# An antibody Fv against a bacterial DNA polymerase

The target is a bacterial DNA polymerase, or possibly one domain of it: MKPSEALALKRDQLAAIVARYPTTNLRVYGSVVHGKDQDNEELDLLVDALPGATLFHLGGLYNDLEELLGVPVCLLTPPEVPIKYRSQVLAEARPV

The starting Fv, numbered sequentially along each chain: VH: QVQLVQSGAEVKKPGASVKVSCKASGYTFTIYNIHWVRQAPGQGLEWMGRINSGVGLIKYAPRLQDRVTMTRDTSTSTVYMELSSLRSEDTAVYYCARSYQHHMDYWGQGTTVTVSS VL: DVVMTQSPLSLPVTLGQPASISCKSSQSNPYPWRDLPLNWFQQRPGQSPRRLIYEVSNRDSGVPDRFSGSGSGTDFTLKISRVEAEDVGVYYCMQVHRVLFTFGQGTRLEIK

A model of the two together, with the target as the first chain:
Amino acid sequence: MKPSEALALKRDQLAAIVARYPTTNLRVYGSVVHGKDQDNEELDLLVDALPGATLFHLGGLYNDLEELLGVPVCLLTPPEVPIKYRSQVLAEARPV
Amino acid sequence: QVQLVQSGAEVKKPGASVKVSCKASGYTFTIYNIHWVRQAPGQGLEWMGRINSGVGLIKYAPRLQDRVTMTRDTSTSTVYMELSSLRSEDTAVYYCARSYQHHMDYWGQGTTVTVSS
Amino acid sequence: DVVMTQSPLSLPVTLGQPASISCKSSQSNPYPWRDLPLNWFQQRPGQSPRRLIYEVSNRDSGVPDRFSGSGSGTDFTLKISRVEAEDVGVYYCMQVHRVLFTFGQGTRLEIK
Repeated sequence: MKPSEALALKRDQLAAIVARYPTTNLRVYGSVVHGKDQDNEELDLLVDALPGATLFHLGGLYNDLEELLGVPVCLLTPPEVPIKYRSQVLAEARPV
Repeated sequence: QVQLVQSGAEVKKPGASVKVSCKASGYTFTIYNIHWVRQAPGQGLEWMGRINSGVGLIKYAPRLQDRVTMTRDTSTSTVYMELSSLRSEDTAVYYCARSYQHHMDYWGQGTTVTVSS
Repeated sequence: DVVMTQSPLSLPVTLGQPASISCKSSQSNPYPWRDLPLNWFQQRPGQSPRRLIYEVSNRDSGVPDRFSGSGSGTDFTLKISRVEAEDVGVYYCMQVHRVLFTFGQGTRLEIK
């Protein structure tokens, strides 16, 4: 299954999962937004950490997203995106 | 302290299977991945695959995918790697290594597996 | 298939002198914005590997500042500004391509 197909199937459930954690503004970027995603590819997701978010919260969100979507996920916050690519990633990211 | 403690050395005959364990401590086991990497005598590192310790989602290296099985037990914070249909070229030190997503950081002490007739 | 090629494979160095290790990827990383485009690991004799450098140029905790990483695209370099006796070992680069982790073949650093 392509990451884009997994997102489409589960899109209505994502907001509730994000709300379980001190996080907001889940976005997709990378191959999905360029229409180039392939089977067995990771889904690139970006999320904002709210005050009080810890590694345990972000790890929990990561796990809940992988479980729901059934595809490998790469979940970053903007500071975790390498500085060289951060502007590009933030500009191309789209709300899920 | 993050620690990954692996099971002891194994000696096996060709055609047998081996199962190596990796017990994690000092961190939240379920939010990290565990990788298996092997090193034949005098050779470099070969990535074998990884398992998400919390969810159990696995990726195997294509060259090994028909012979390797990875499992985990969250109640004991332990990951297992089983390699079947052993050959002499499977003689190696087998390492487990932790990652946060792609960020590989801590390694176990290694487990020597010797395959000889 | 992605291949990571290191050079040199054997690197004899005089104590106190600089050392430089090259790592080249056979393909551009299609996901360069992920946090592991290139890492460096050190394996001292008889020990497990340890991480030295992550995300091309960031030193891991406890790694001396004589180690530095650089590079982009397909070409990356690990430098040791002044080699010490404890630096003896094998150095590996590693890159992630589409969930697959690929190591270079290693560079053995020795004191001559």

All structures here are modeled, so every effect on binding is a prediction rather than a measurement.

## The heavy chain at the target's helical face

Mutating heavy-chain tyrosine 100 to tryptophan is computed to be favorable. The tyrosine rests against target Leu55, while the larger indole also reaches Gly59. Glycine leaves a helix surface open, and a broad ring probably covers it better. Elsewhere, heavy-chain Asn33 gains a hydrogen bond to target Tyr62, and light-chain Trp33 loses one to target Asp44. This variant becomes the template for further mutations.

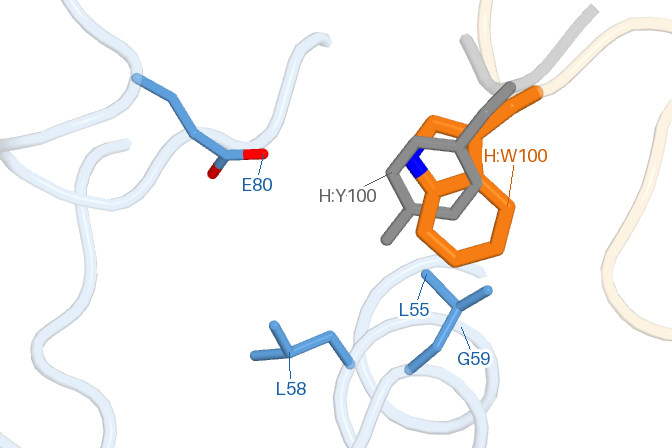
Heavy-chain tyrosine 100 (gray) to tryptophan (orange), with target Leu55, Leu58, Gly59 and Glu80 (blue). Dashes in these pictures mark polar contacts in a single prediction; the text goes by what most predictions agree on, which may be fewer bonds.

Changing heavy-chain asparagine 52 to histidine is expected to give a weaker binder. The amide hydrogen-bonds to target Asn63 and Glu66. The imidazole keeps the Asn63 bond and meets Tyr62, but the Glu66 bond disappears, as does the salt bridge from heavy-chain Arg50 to that glutamate. A ring seems to fit this polar site less well, and the template keeps asparagine.

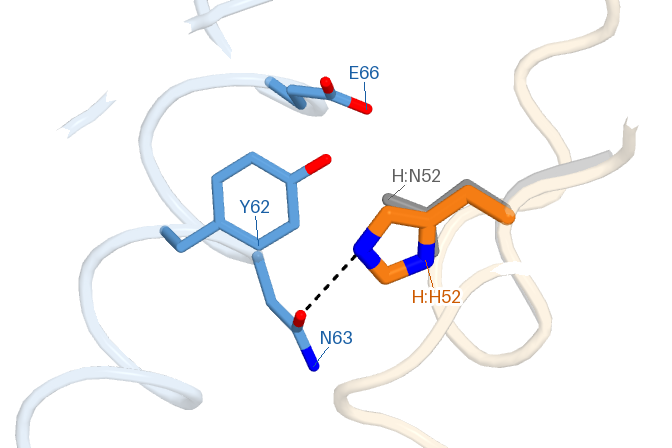
Heavy-chain asparagine 52 to histidine, beside target Tyr62, Asn63 and Glu66.

A variant combining heavy-chain asparagine 33 to phenylalanine and arginine 50 to glycine is far less likely to bind, by the model. In the template, these residues supply a hydrogen bond to target Tyr62 and a salt bridge to Glu66, respectively. Neither new side chain can do so, but the variant cannot be placed reliably on the target, leaving the cause uncertain. Both mutations are dropped.

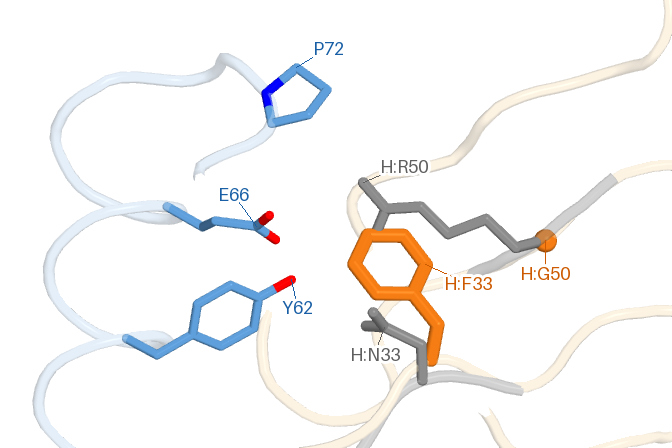
Heavy-chain asparagine 33 to phenylalanine and arginine 50 to glycine, overlaid on the template's pose near target Tyr62, Glu66 and Pro72.

## The light chain at the acidic loop

Light-chain arginine 34 to tryptophan is computed to be strongly unfavorable and is not kept. Arginine forms a salt bridge with target Glu42, whereas tryptophan finds no lasting partner. The Fv shifts, and even the heavy chain loses contacts with target Leu55, Tyr62 and Glu66. This variant alone cannot separate lost charge from added bulk.

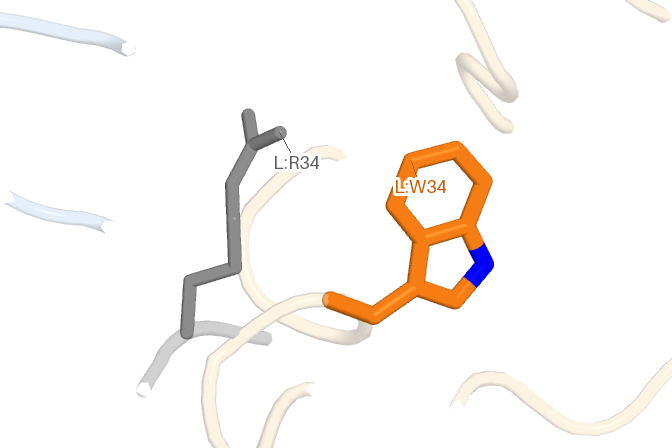
Light-chain arginine 34 to tryptophan, with the template overlaid on the new pose.

## CDR-H1, CDR-H2 and the contact at target Tyr85

With heavy-chain threonine 28 to tyrosine and valine 55 to threonine, the Fv is expected to be a stronger binder. Position 28 still lies against target Phe56, now offering an aromatic ring, which may pack better. Position 55 keeps target Asn63 but releases Glu67, and heavy-chain hydrogen bonds to target Tyr62 and Glu66 lapse. The contacts do not clearly explain the gain, and neither mutation can be credited alone. Both enter the template.

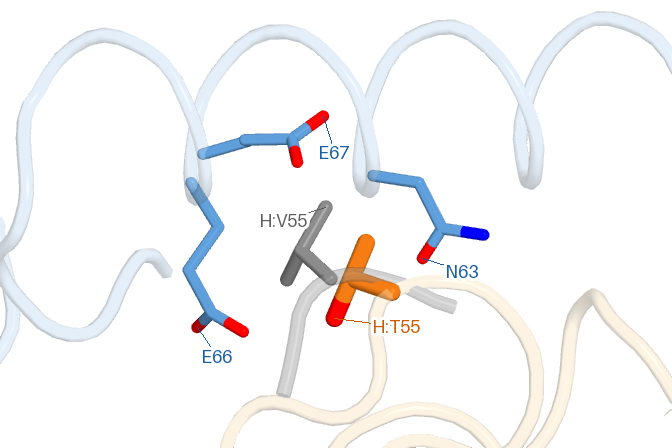
Heavy-chain valine 55 to threonine, with target Asn63, Glu66 and Glu67.

Pairing heavy-chain leucine 57 to glutamate with light-chain proline 32 to tyrosine makes binding less likely, by the model. The leucine leans on target Glu66, so its replacement brings negative charges together. The proline sits against target Tyr85, which the new tyrosine only grazes. Repulsion, poorer packing or both could be responsible, and the template stands.

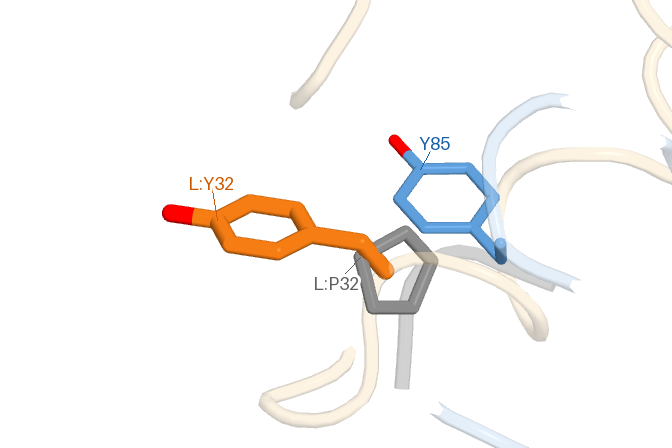
Light-chain proline 32 to tyrosine, beside target Tyr85.

Heavy-chain asparagine 33 to leucine is computed to be favorable and joins the template. The asparagine by now only brushes target Tyr62, and leucine makes no persistent target contact, although heavy-chain Thr55 now reaches target Glu67. Direct contacts explain little here. Replacing an underused polar group with a moderately sized hydrophobic one may help the neighboring loops settle.

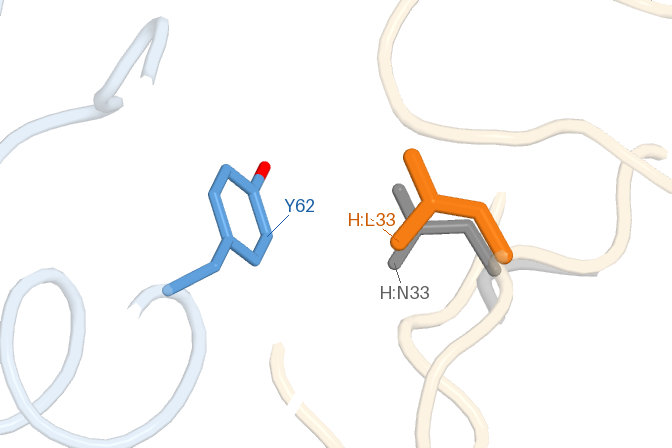
Heavy-chain asparagine 33 to leucine, near target Tyr62.

The mutation of heavy-chain threonine 30 to serine is computed to be neutral. Either residue hydrogen-bonds to target Asn63 through its backbone, which plausibly makes the threonine methyl group dispensable. The template retains threonine.

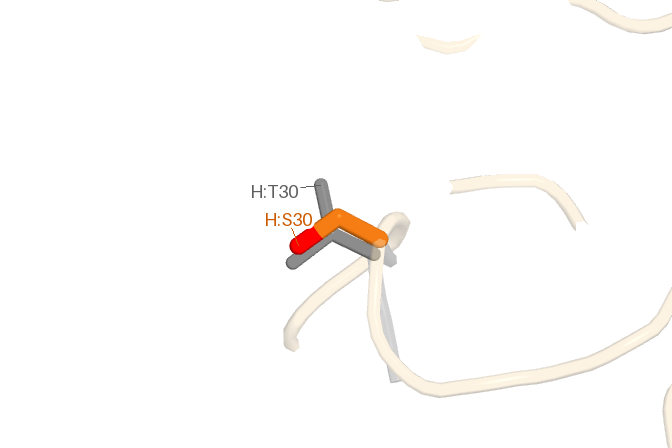
Heavy-chain threonine 30 to serine.

## CDR-L1 around target Gly30

After light-chain tryptophan 33 to aspartate, the Fv is about as likely to bind, by the model. The indole covers target Tyr29, Gly30, Tyr85 and Val89. Aspartate instead hydrogen-bonds to the Gly30 backbone and lies against Gln88 and the like-charged Glu92, while light-chain Asp35 gains a salt bridge to target Lys84. New polar contacts apparently offset the lost packing. The mutation is not carried forward.

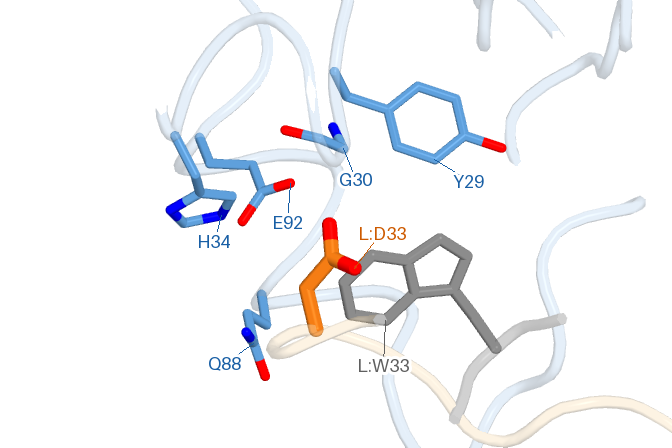
Light-chain tryptophan 33 to aspartate, with the template overlaid on the new pose near target Tyr29, Gly30, His34, Gln88 and Glu92.

Light-chain tyrosine 31 to phenylalanine is expected to leave binding much the same. Both rings contact target Gly30 and Ser31, and phenylalanine adds His34 and Lys36. The hydroxyl appears unnecessary, yet the wider contact brings no predicted benefit, so tyrosine stays.

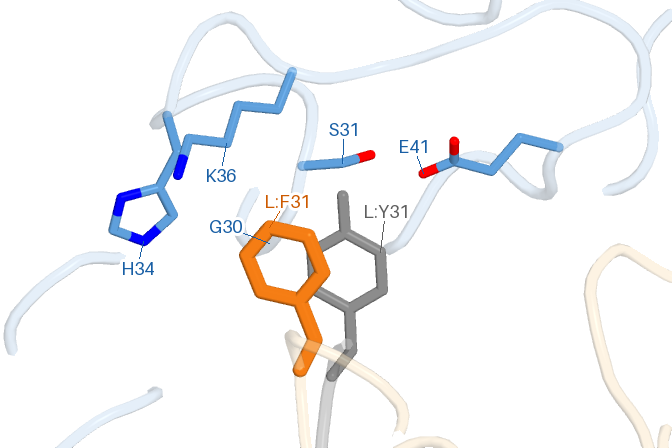
Light-chain tyrosine 31 to phenylalanine, among target Gly30, Ser31, His34, Lys36 and Glu41.

## CDR-H2, CDR-L1 and CDR-H3 near the target's carboxylates

Heavy-chain glycine 54 to leucine, together with light-chain arginine 34 to tryptophan, is expected to give a far weaker binder. In the template, the glycine skims target Asn63, and the arginine bonds to the target's Glu42 backbone and pairs with Asp44. No dependable arrangement emerges for the variant, which is set aside. The tryptophan was already strongly unfavorable in an earlier prediction, so little can be concluded about position 54.

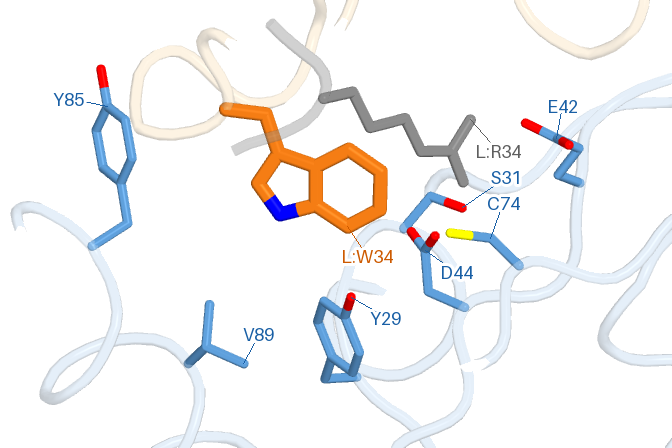
Light-chain arginine 34 to tryptophan, overlaid on the template's pose among target residues including Tyr29, Glu42, Asp44 and Tyr85.

The combination of heavy-chain asparagine 52 to valine and leucine 57 to isoleucine is computed to be highly unfavorable. Valine cannot reproduce the hydrogen bond to target Asn63 and hardly reaches the helix, although isoleucine holds on to target Glu66 and adds Glu67. Loss of the amide is a plausible cause, but the isoleucine may contribute. Neither is adopted.

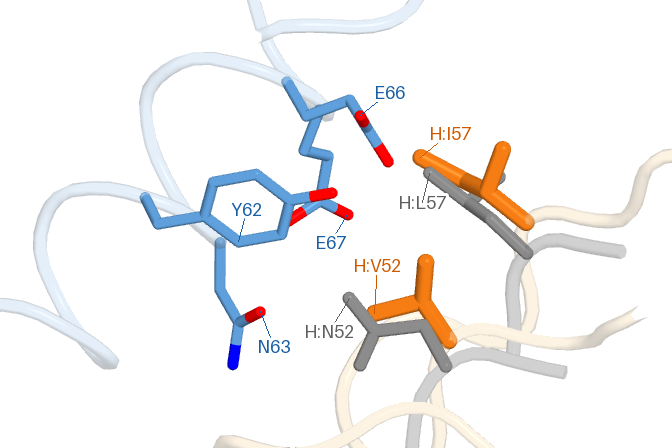
Heavy-chain asparagine 52 to valine and leucine 57 to isoleucine, with target Tyr62, Asn63, Glu66 and Glu67.

Light-chain arginine 34 to leucine is computed to be roughly neutral, and the template keeps arginine. The polar links to target Glu42 and Asp44 give way to contact with Gly30, while heavy-chain Arg50 and Asn52 re-engage target Glu66, perhaps in compensation. The charge thus appears replaceable, which suggests that tryptophan's difficulty here is its size or shape.

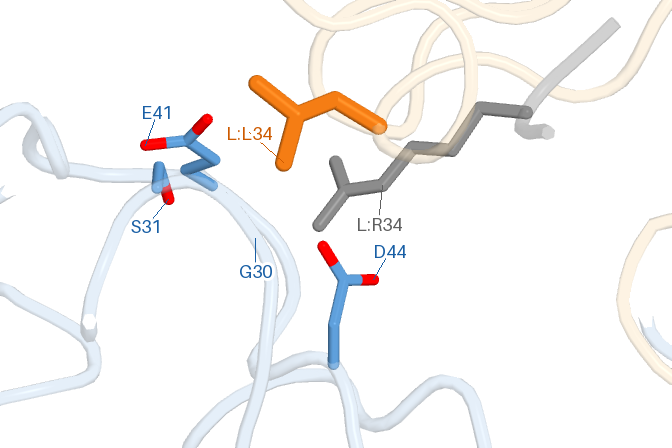
Light-chain arginine 34 to leucine, with the template overlaid on the new pose near target Gly30, Ser31, Glu41 and Asp44.

A variant carrying heavy-chain histidine 102 to arginine and light-chain tryptophan 33 to phenylalanine is about as likely to bind as the template, by the model. At target Glu42, a salt bridge replaces histidine's hydrogen bond and packing, while light-chain Arg34 loses its bond to that residue's backbone. Phenylalanine preserves contact with target Tyr29, Tyr85 and Val89, but not Gly30. The mutations may each be neutral or may cancel, and neither is retained.

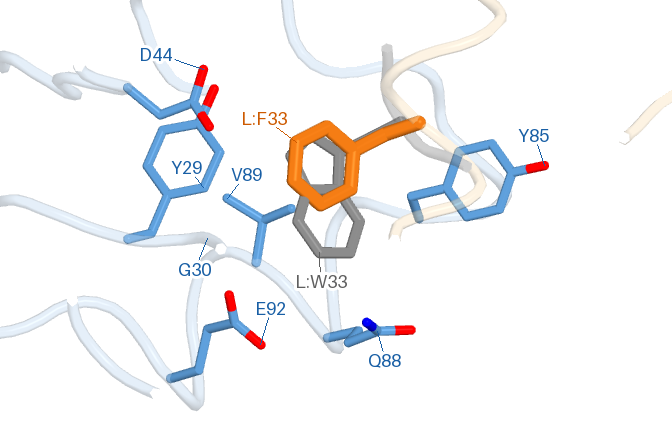
Light-chain tryptophan 33 to phenylalanine, with target residues including Tyr29, Gly30, Tyr85 and Val89.

Mutating heavy-chain asparagine 52 to lysine and leucine 57 to aspartate yields what is expected to be a much weaker binder. Lysine gains a hydrogen bond to target Tyr62 and a salt bridge to Glu66, but gives up Asn63. Aspartate puts its negative charge beside that same glutamate. The lost bond and the repulsion may outweigh the new ion pair, and the template is unchanged.

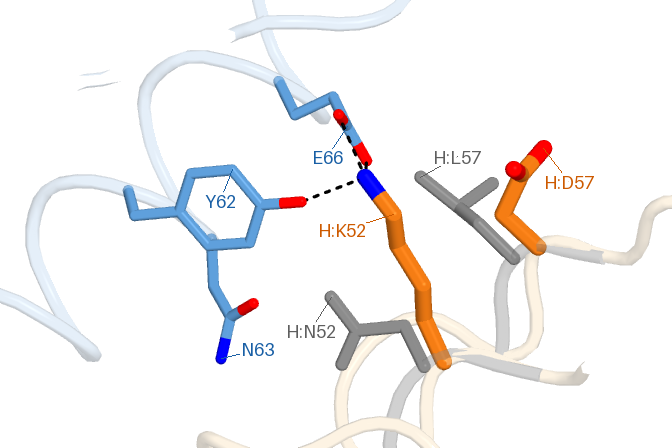
Heavy-chain asparagine 52 to lysine and leucine 57 to aspartate, beside target Tyr62, Asn63 and Glu66.

## The interface as a whole

The best design carries four heavy-chain mutations: threonine 28 to tyrosine, asparagine 33 to leucine, valine 55 to threonine and tyrosine 100 to tryptophan. It is expected to be a far stronger binder than the starting Fv, and its interface is modeled with confidence.

Its sequence: VH: QVQLVQSGAEVKKPGASVKVSCKASGYYFTIYLIHWVRQAPGQGLEWMGRINSGTGLIKYAPRLQDRVTMTRDTSTSTVYMELSSLRSEDTAVYYCARSWQHHMDYWGQGTTVTVSS VL: DVVMTQSPLSLPVTLGQPASISCKSSQSNPYPWRDLPLNWFQQRPGQSPRRLIYEVSNRDSGVPDRFSGSGSGTDFTLKISRVEAEDVGVYYCMQVHRVLFTFGQGTRLEIK

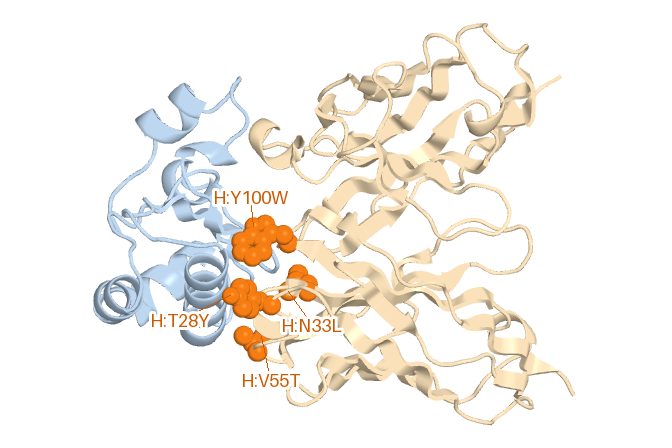
The final complex, with the target pale blue, the Fv pale orange and the mutated side chains as orange spheres.

On the target's helical face, the predictions favor a broad aromatic ring at heavy-chain 100, covering target Leu55, Leu58 and Gly59, and a compact amide at heavy-chain 52, bonded to target Asn63. They also favor heavy-chain Leu33 and, as a pair, heavy-chain Tyr28 and Thr55. Heavy-chain Gln101 bonds to the backbone of target Leu75, though no variant tests its importance.

The light-chain side appears more tolerant. Position 31 accepts tyrosine or phenylalanine, position 33 either aromatic packing or aspartate's polar contacts, and position 34 arginine or leucine.

The predictions argue against tryptophan at light-chain 34 and against replacing heavy-chain Asn52. On evidence from paired mutations only, they also disfavor an acid at heavy-chain 57 beside target Glu66, and phenylalanine at heavy-chain 33 combined with glycine at 50.